Biochemist: Which surface of the target, a helix-turn-helix domain protein from Bacteroidota, does this nanobody cover?

Target: MERIENNSDYYIALSKIESFIARGFDNLSVKETKELETLSLLVEQFETDKYPMPMQASITDVLQNIMHEKKMNKSQLSAFLEIPNSTLSSILNGKKKINMGIAKKLHSKLHIDGNLILETV

Starting binder: QVQLVESGGGLVQAGGSLRLSCAASGFTSGIRFVAWFRRAPGKEREFVAAINWRTGSTYYADSVKGRFTISRDHAKNTVSLQMNSLRPEDTAVYYCAALVPEDSGDSNSEPDNYWGQGTRVTVSA

Structural biologist: A mostly helical face, where the target's hydrophobic L14, I17, I21, F25 and L36 are bordered by charged D26, K34, E37 and E44. Numbering runs sequentially along each chain, without an antibody scheme. All structures and outcomes here are computed predictions about the interface, not measurements. Each step edits the best design so far, the parent.

Biochemist: Is a variant with F to L at position 33, N to L at 52 and V to T at 100 predicted to bind worse than the start?

Structural biologist: No, better, and it becomes the parent. In CDR2, L52 rests against target V43 and E44, where N52 only grazes S40. In CDR1, L33 keeps target I21, F25 and L36 but loses S40, while T100 in CDR3 newly brushes target E37. The pose also shifts, and binder R32 replaces R54 in a salt bridge to target E44. No single edit can take the credit.

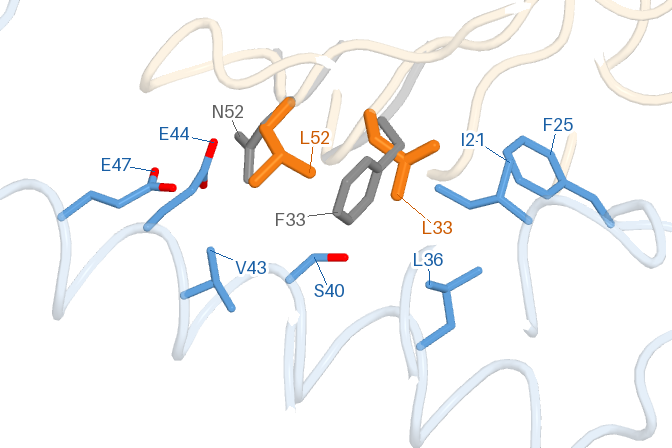
F to L at position 33 and N to L at 52, with old side chains gray, new ones orange, and target residues including I21, F25, V43 and E44 blue. Each close-up shows one of several predicted models, with close polar atoms joined by dashes; the text follows the consensus of the predictions, so the two can differ.

Biochemist: How would P to Y at position 101 change the interaction?

Structural biologist: It is predicted to weaken it greatly, leaving no reliable pose. P101 only skims target E37, so its value may lie in shaping CDR3.

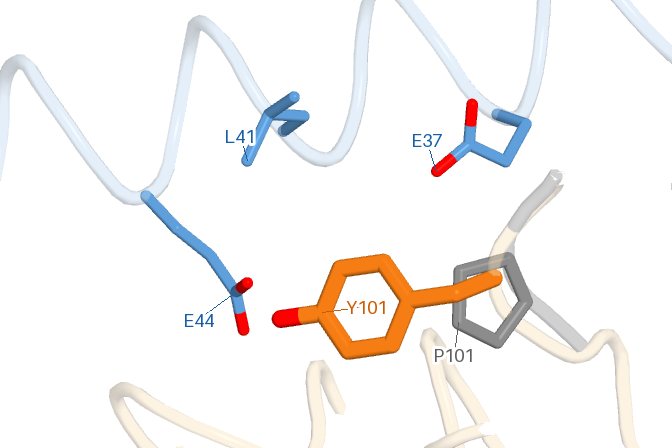
P to Y at position 101, near target E37, L41 and E44.

Biochemist: Do S to T at position 29, L to D at 99 and T to R at 100 bring a predicted gain in affinity?

Structural biologist: No, computed affinity falls sharply, and the binder's placement becomes uncertain. In the parent, S29 has no steady contact, T100 grazes target E37, and L99 lies against target F25, L36 and E37. A carboxylate between hydrophobic residues and an acid is a plausible cause, though it is not isolated.

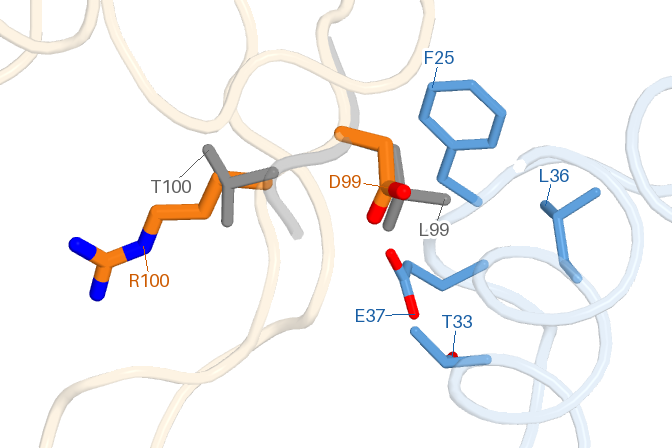
L to D at position 99 and T to R at 100, with target F25, L36 and E37.

Biochemist: Is the variant with L to F at position 33, T to M at 55 and P to H at 111 expected to bind worse than the parent?

Structural biologist: Yes, far worse in the prediction, with no dependable pose. The parent's L33 sits on the hydrophobic patch, T55 hydrogen-bonds to target E44 and E47, and P111 meets target T33, K34 and E37. With all three CDRs altered, the blame cannot be assigned.

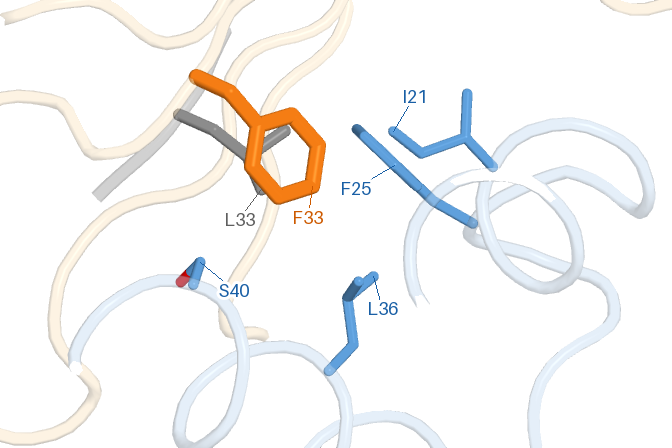
L to F at position 33, among target I21, F25, L36 and S40.

Biochemist: What would A to F at position 97 do to the interaction?

Structural biologist: It would weaken it severely, by prediction, and no clear pose emerges. A97, at the base of CDR3, sits against target F25, where there is probably room for a methyl group but not another ring.

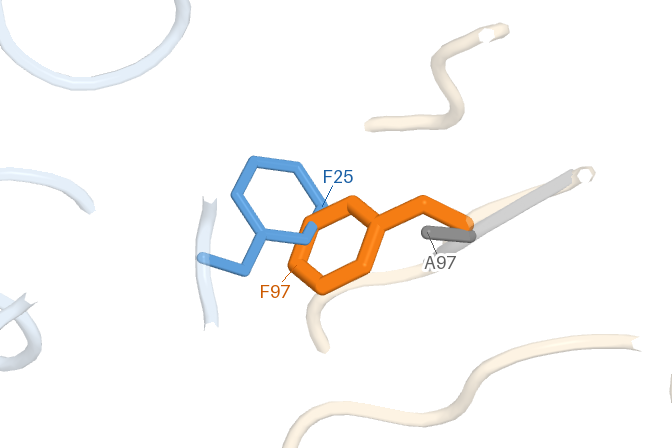
A to F at position 97, beside target F25.

Biochemist: Is affinity predicted to rise with R to Q at position 54, T to I at 55 and Y to G at 59?

Structural biologist: No, modelled affinity drops steeply, and the docking is unresolved. The parent's R54 and T55 make backbone hydrogen bonds with target E44, T55 also bonds to E47, and Y59 covers target L14, I17 and E18. CDR2 gives up a charge, a hydroxyl and a ring at once, and any of them could matter.

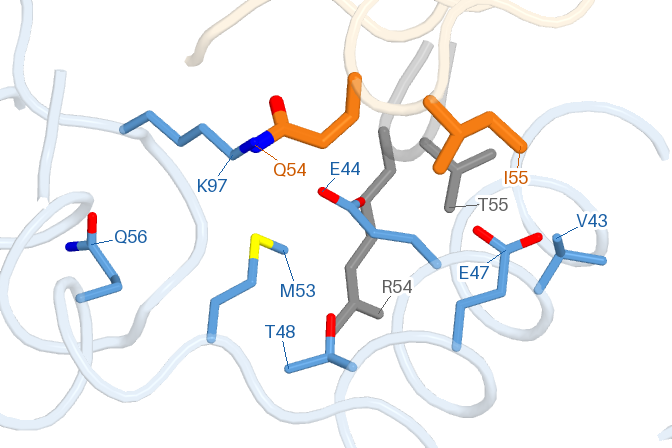
R to Q at position 54 and T to I at 55, near target V43, E44, E47 and T48.

Biochemist: Does L to Y at position 52 give a worse predicted binder than the parent?

Structural biologist: Yes, a much worse one, with no trustworthy pose. Leucine fits against target V43 and E44, and I infer that the longer, rigid tyrosine crowds that helix.

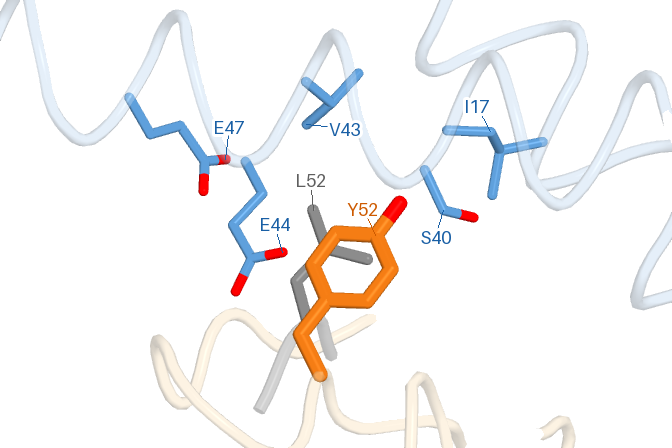
L to Y at position 52, with target S40, V43, E44 and E47.

Biochemist: How would F to M at position 27 with L to D at 52 change the interaction?

Structural biologist: They are expected to weaken it greatly, and the binder finds no settled position. Aspartate would replace leucine's nonpolar contact with target V43 and put a negative charge beside E44. That seems the likelier cause, but F27, despite lacking steady target contact, may support CDR1.

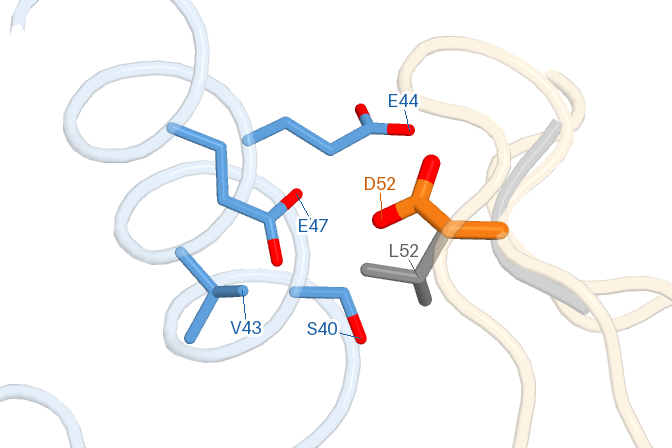
L to D at position 52, with target S40, V43, E44 and E47.

Biochemist: Is L to F at position 33, on its own, a predicted gain-of-affinity edit?

Structural biologist: Yes, computed affinity improves, and this becomes the parent, retaining L52 and T100. The restored ring keeps target I21, F25 and L36 and adds I17 and S40, apparently filling the patch more fully. Binder R32 gains a hydrogen bond to target S40, R54 regains its salt bridge to target E44, and N113 meets target D26 again, though the backbone bonds to E44 go. The earlier setback involving this edit therefore points toward M55, H111 or the combination.

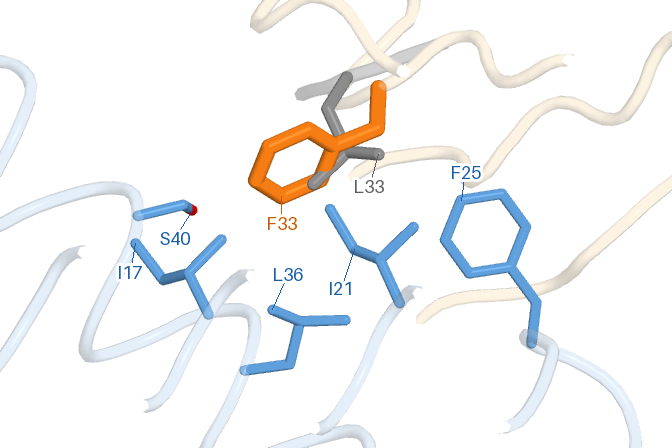
L to F at position 33, among target I17, I21, F25, L36 and S40.

Biochemist: Is the variant with N to T at position 113 predicted to bind worse than this parent?

Structural biologist: Yes, it comes out worse. N113, near the end of CDR3, touches target F25 and D26, whereas threonine keeps only F25. The shorter, branched side chain seems to suit this target loop less well, even though binder Y59 gains contact with target I21.

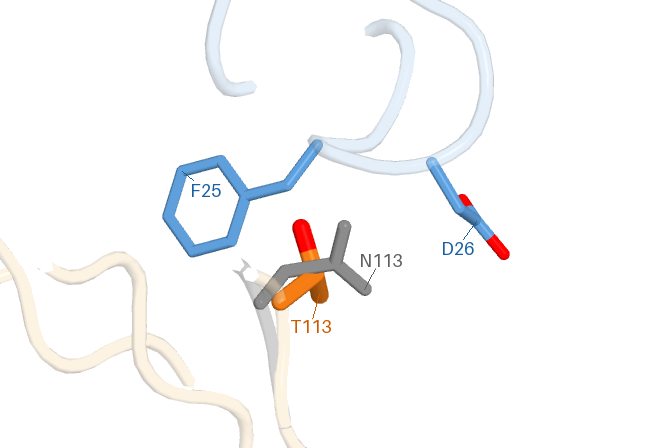
N to T at position 113, beside target F25 and D26.

Biochemist: How would P to Y at position 101 affect the interaction in this parent?

Structural biologist: It is predicted to weaken it. This time a pose holds, but tyrosine merely brushes target E37 and E44, and neighbouring binder E102 loses its salt bridge to target K34. That again suggests proline sets the loop's shape.

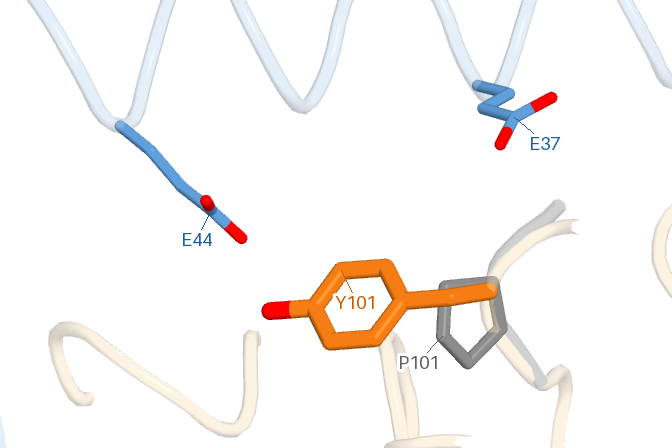
P to Y at position 101, near target E37 and E44.

Biochemist: Does N to W at position 113 raise the expected affinity?

Structural biologist: No, it greatly reduces predicted affinity, and the complex has no convincing arrangement. The indole is probably too bulky for the space asparagine occupies beside target F25 and D26.

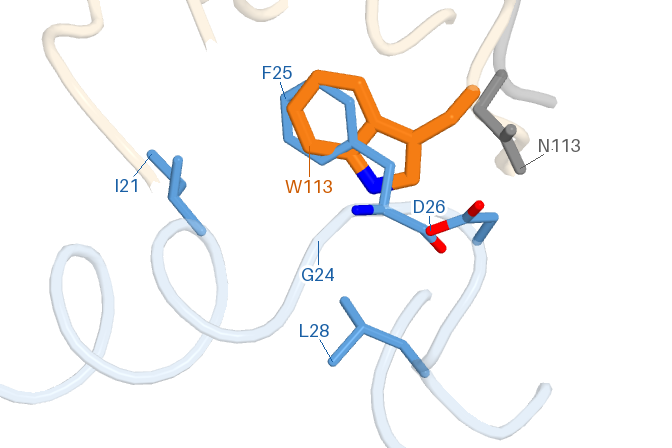
N to W at position 113, with target G24, F25, D26 and L28.

Biochemist: Is predicted binding worse with Y to N at position 59?

Structural biologist: Yes, far worse, and the binder cannot be placed reliably. The tyrosine spans target L14, I17 and E18 along one helix. A small polar amide presumably cannot cover that largely nonpolar surface.

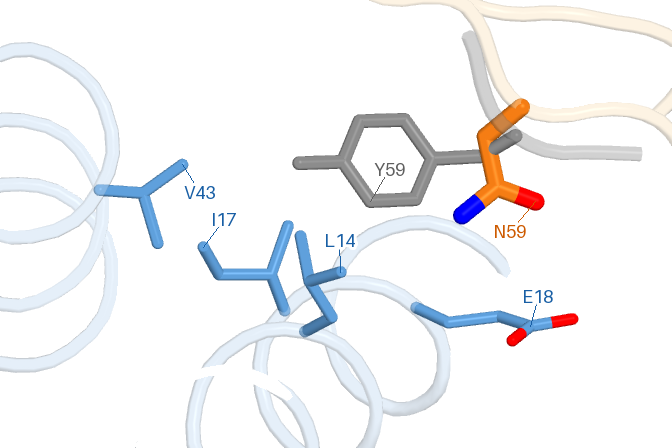
Y to N at position 59, with target L14, I17 and E18.

Biochemist: How would T to R at position 55 change the interaction?

Structural biologist: It would weaken it greatly, according to the prediction. Yet arginine still lies against target E44 and E47, trades the hydrogen bond to E47 for a salt bridge, and adds a hydrogen bond to target T48. These contacts do not explain the loss.

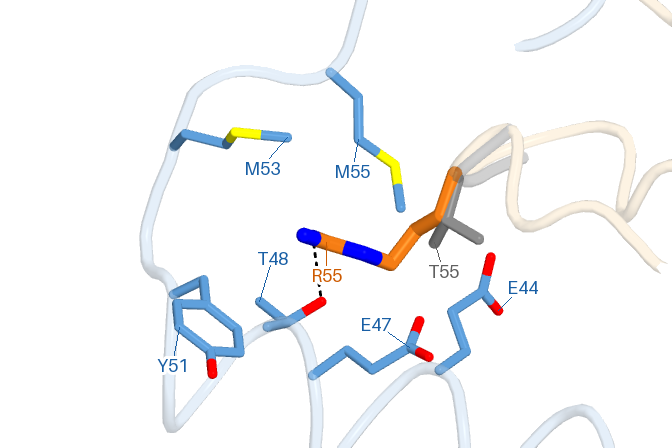
T to R at position 55, near target E44, E47 and T48.

Biochemist: Is N to V at position 113 a predicted gain-of-affinity edit?

Structural biologist: No, computed affinity falls a long way, with no well-defined pose. Valine is branched like threonine and also lacks a polar group to face target D26. All three replacements suggest that this spot beside target F25 prefers asparagine's shape and polarity.

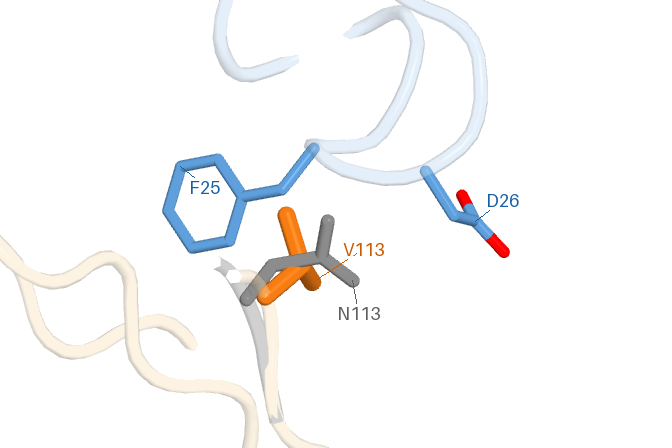
N to V at position 113, beside target F25 and D26.

Biochemist: Is the variant with S to T at position 57 and N to T at 113 expected to bind worse than the parent?

Structural biologist: Yes, its predicted binding is far worse. T57 keeps serine's hydrogen bond to target E47, and T113 again loses target D26. The drop exceeds that of T113 alone, suggesting that the extra methyl at 57 adds a cost here, though the contacts do not show why.

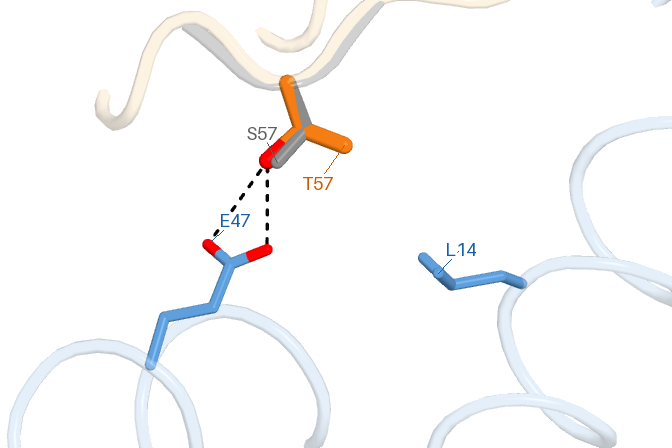
S to T at position 57, with target L14 and E47.

Biochemist: What would E to S at position 102 and D to R at 103 do to the interaction?

Structural biologist: They are predicted to strengthen it greatly, and both pass into the parent. E102 forms a salt bridge with target K34 but sits close to the like charge of target E37. Serine keeps the backbone hydrogen bond to E37 and adds another through its side chain. Binder S107 and E110 now engage K34, although binder R32 loses a salt bridge to E37. Position 103 has no steady contact before or after. Relief of repulsion between CDR3 and an acidic surface is a reasonable inference, but neither edit is tested alone.

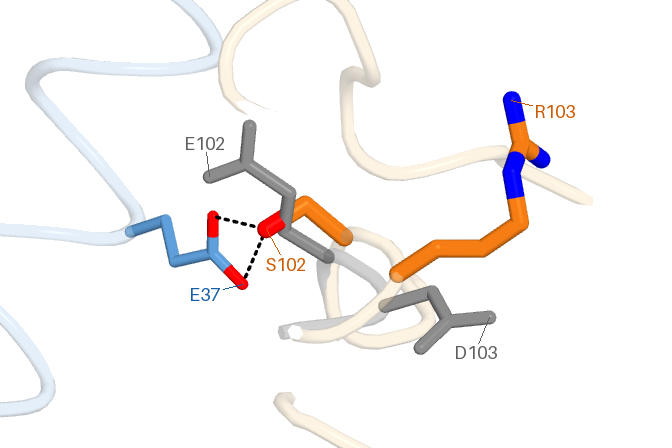
E to S at position 102 and D to R at 103, with target E37.

Biochemist: Does F to M at position 33 bring a predicted gain in affinity?

Structural biologist: No, modelled affinity declines. Methionine holds target I21, F25 and L36 but, like leucine, misses I17 and S40. Binder N113 also loses target D26, and new hydrogen bonds from R54 to target E44 and T48 evidently do not compensate. The broad ring seems to fit better than either aliphatic chain.

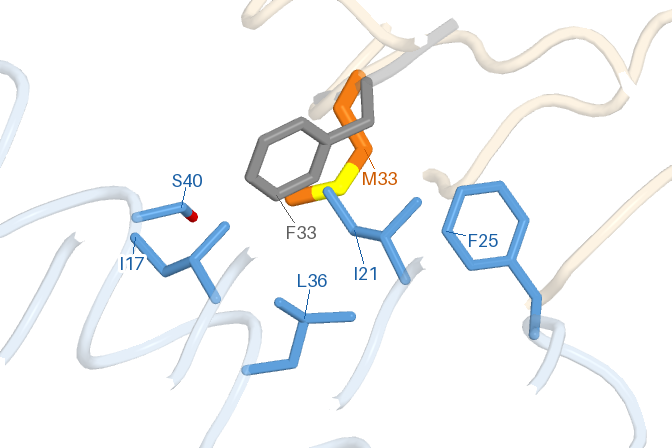
F to M at position 33, among target I17, I21, F25, L36 and S40.

Biochemist: Which design is best overall?

Structural biologist: The one carrying N to L at position 52, V to T at 100, E to S at 102 and D to R at 103, with the original F33. It is predicted to bind far better than the start, and its interface is modelled with confidence.

Final binder: QVQLVESGGGLVQAGGSLRLSCAASGFTSGIRFVAWFRRAPGKEREFVAAILWRTGSTYYADSVKGRFTISRDHAKNTVSLQMNSLRPEDTAVYYCAALTPSRSGDSNSEPDNYWGQGTRVTVSA

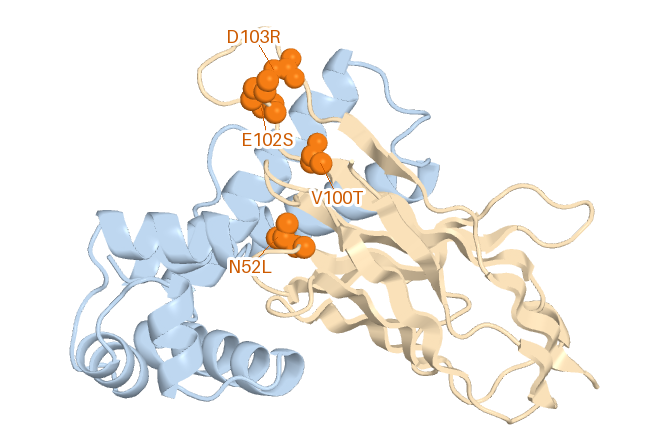
The whole final complex, with the target pale blue, the binder pale orange and side chains that differ from the start as orange spheres.

Biochemist: So what does this target want from a binder?

Structural biologist: The predictions favor a closely fitted hydrophobic core. That means aromatic binder F33 over target I21, F25 and L36, aromatic Y59 along target L14 and I17, and small A97 with nonpolar L99 against target F25. Framework F37 and F47 also cover target I21, and R45 pairs with target D26, though no step tests them.

Around that core, they favor a medium aliphatic L52 against target E44, small hydroxyls at binder 55 and 57 for target E47, and N113 beside target D26. In CDR3 they prefer P101 and a less acidic loop, with S102 hydrogen-bonding to target E37.

They disfavor large rings at binder 52, 97, 101 and 113, branched residues at 113, loss of the ring at 33 or 59, and probably acids at 52, 99 or 102. Nor is opposite charge enough: arginine at 55 forms its salt bridge and still lowers predicted affinity sharply.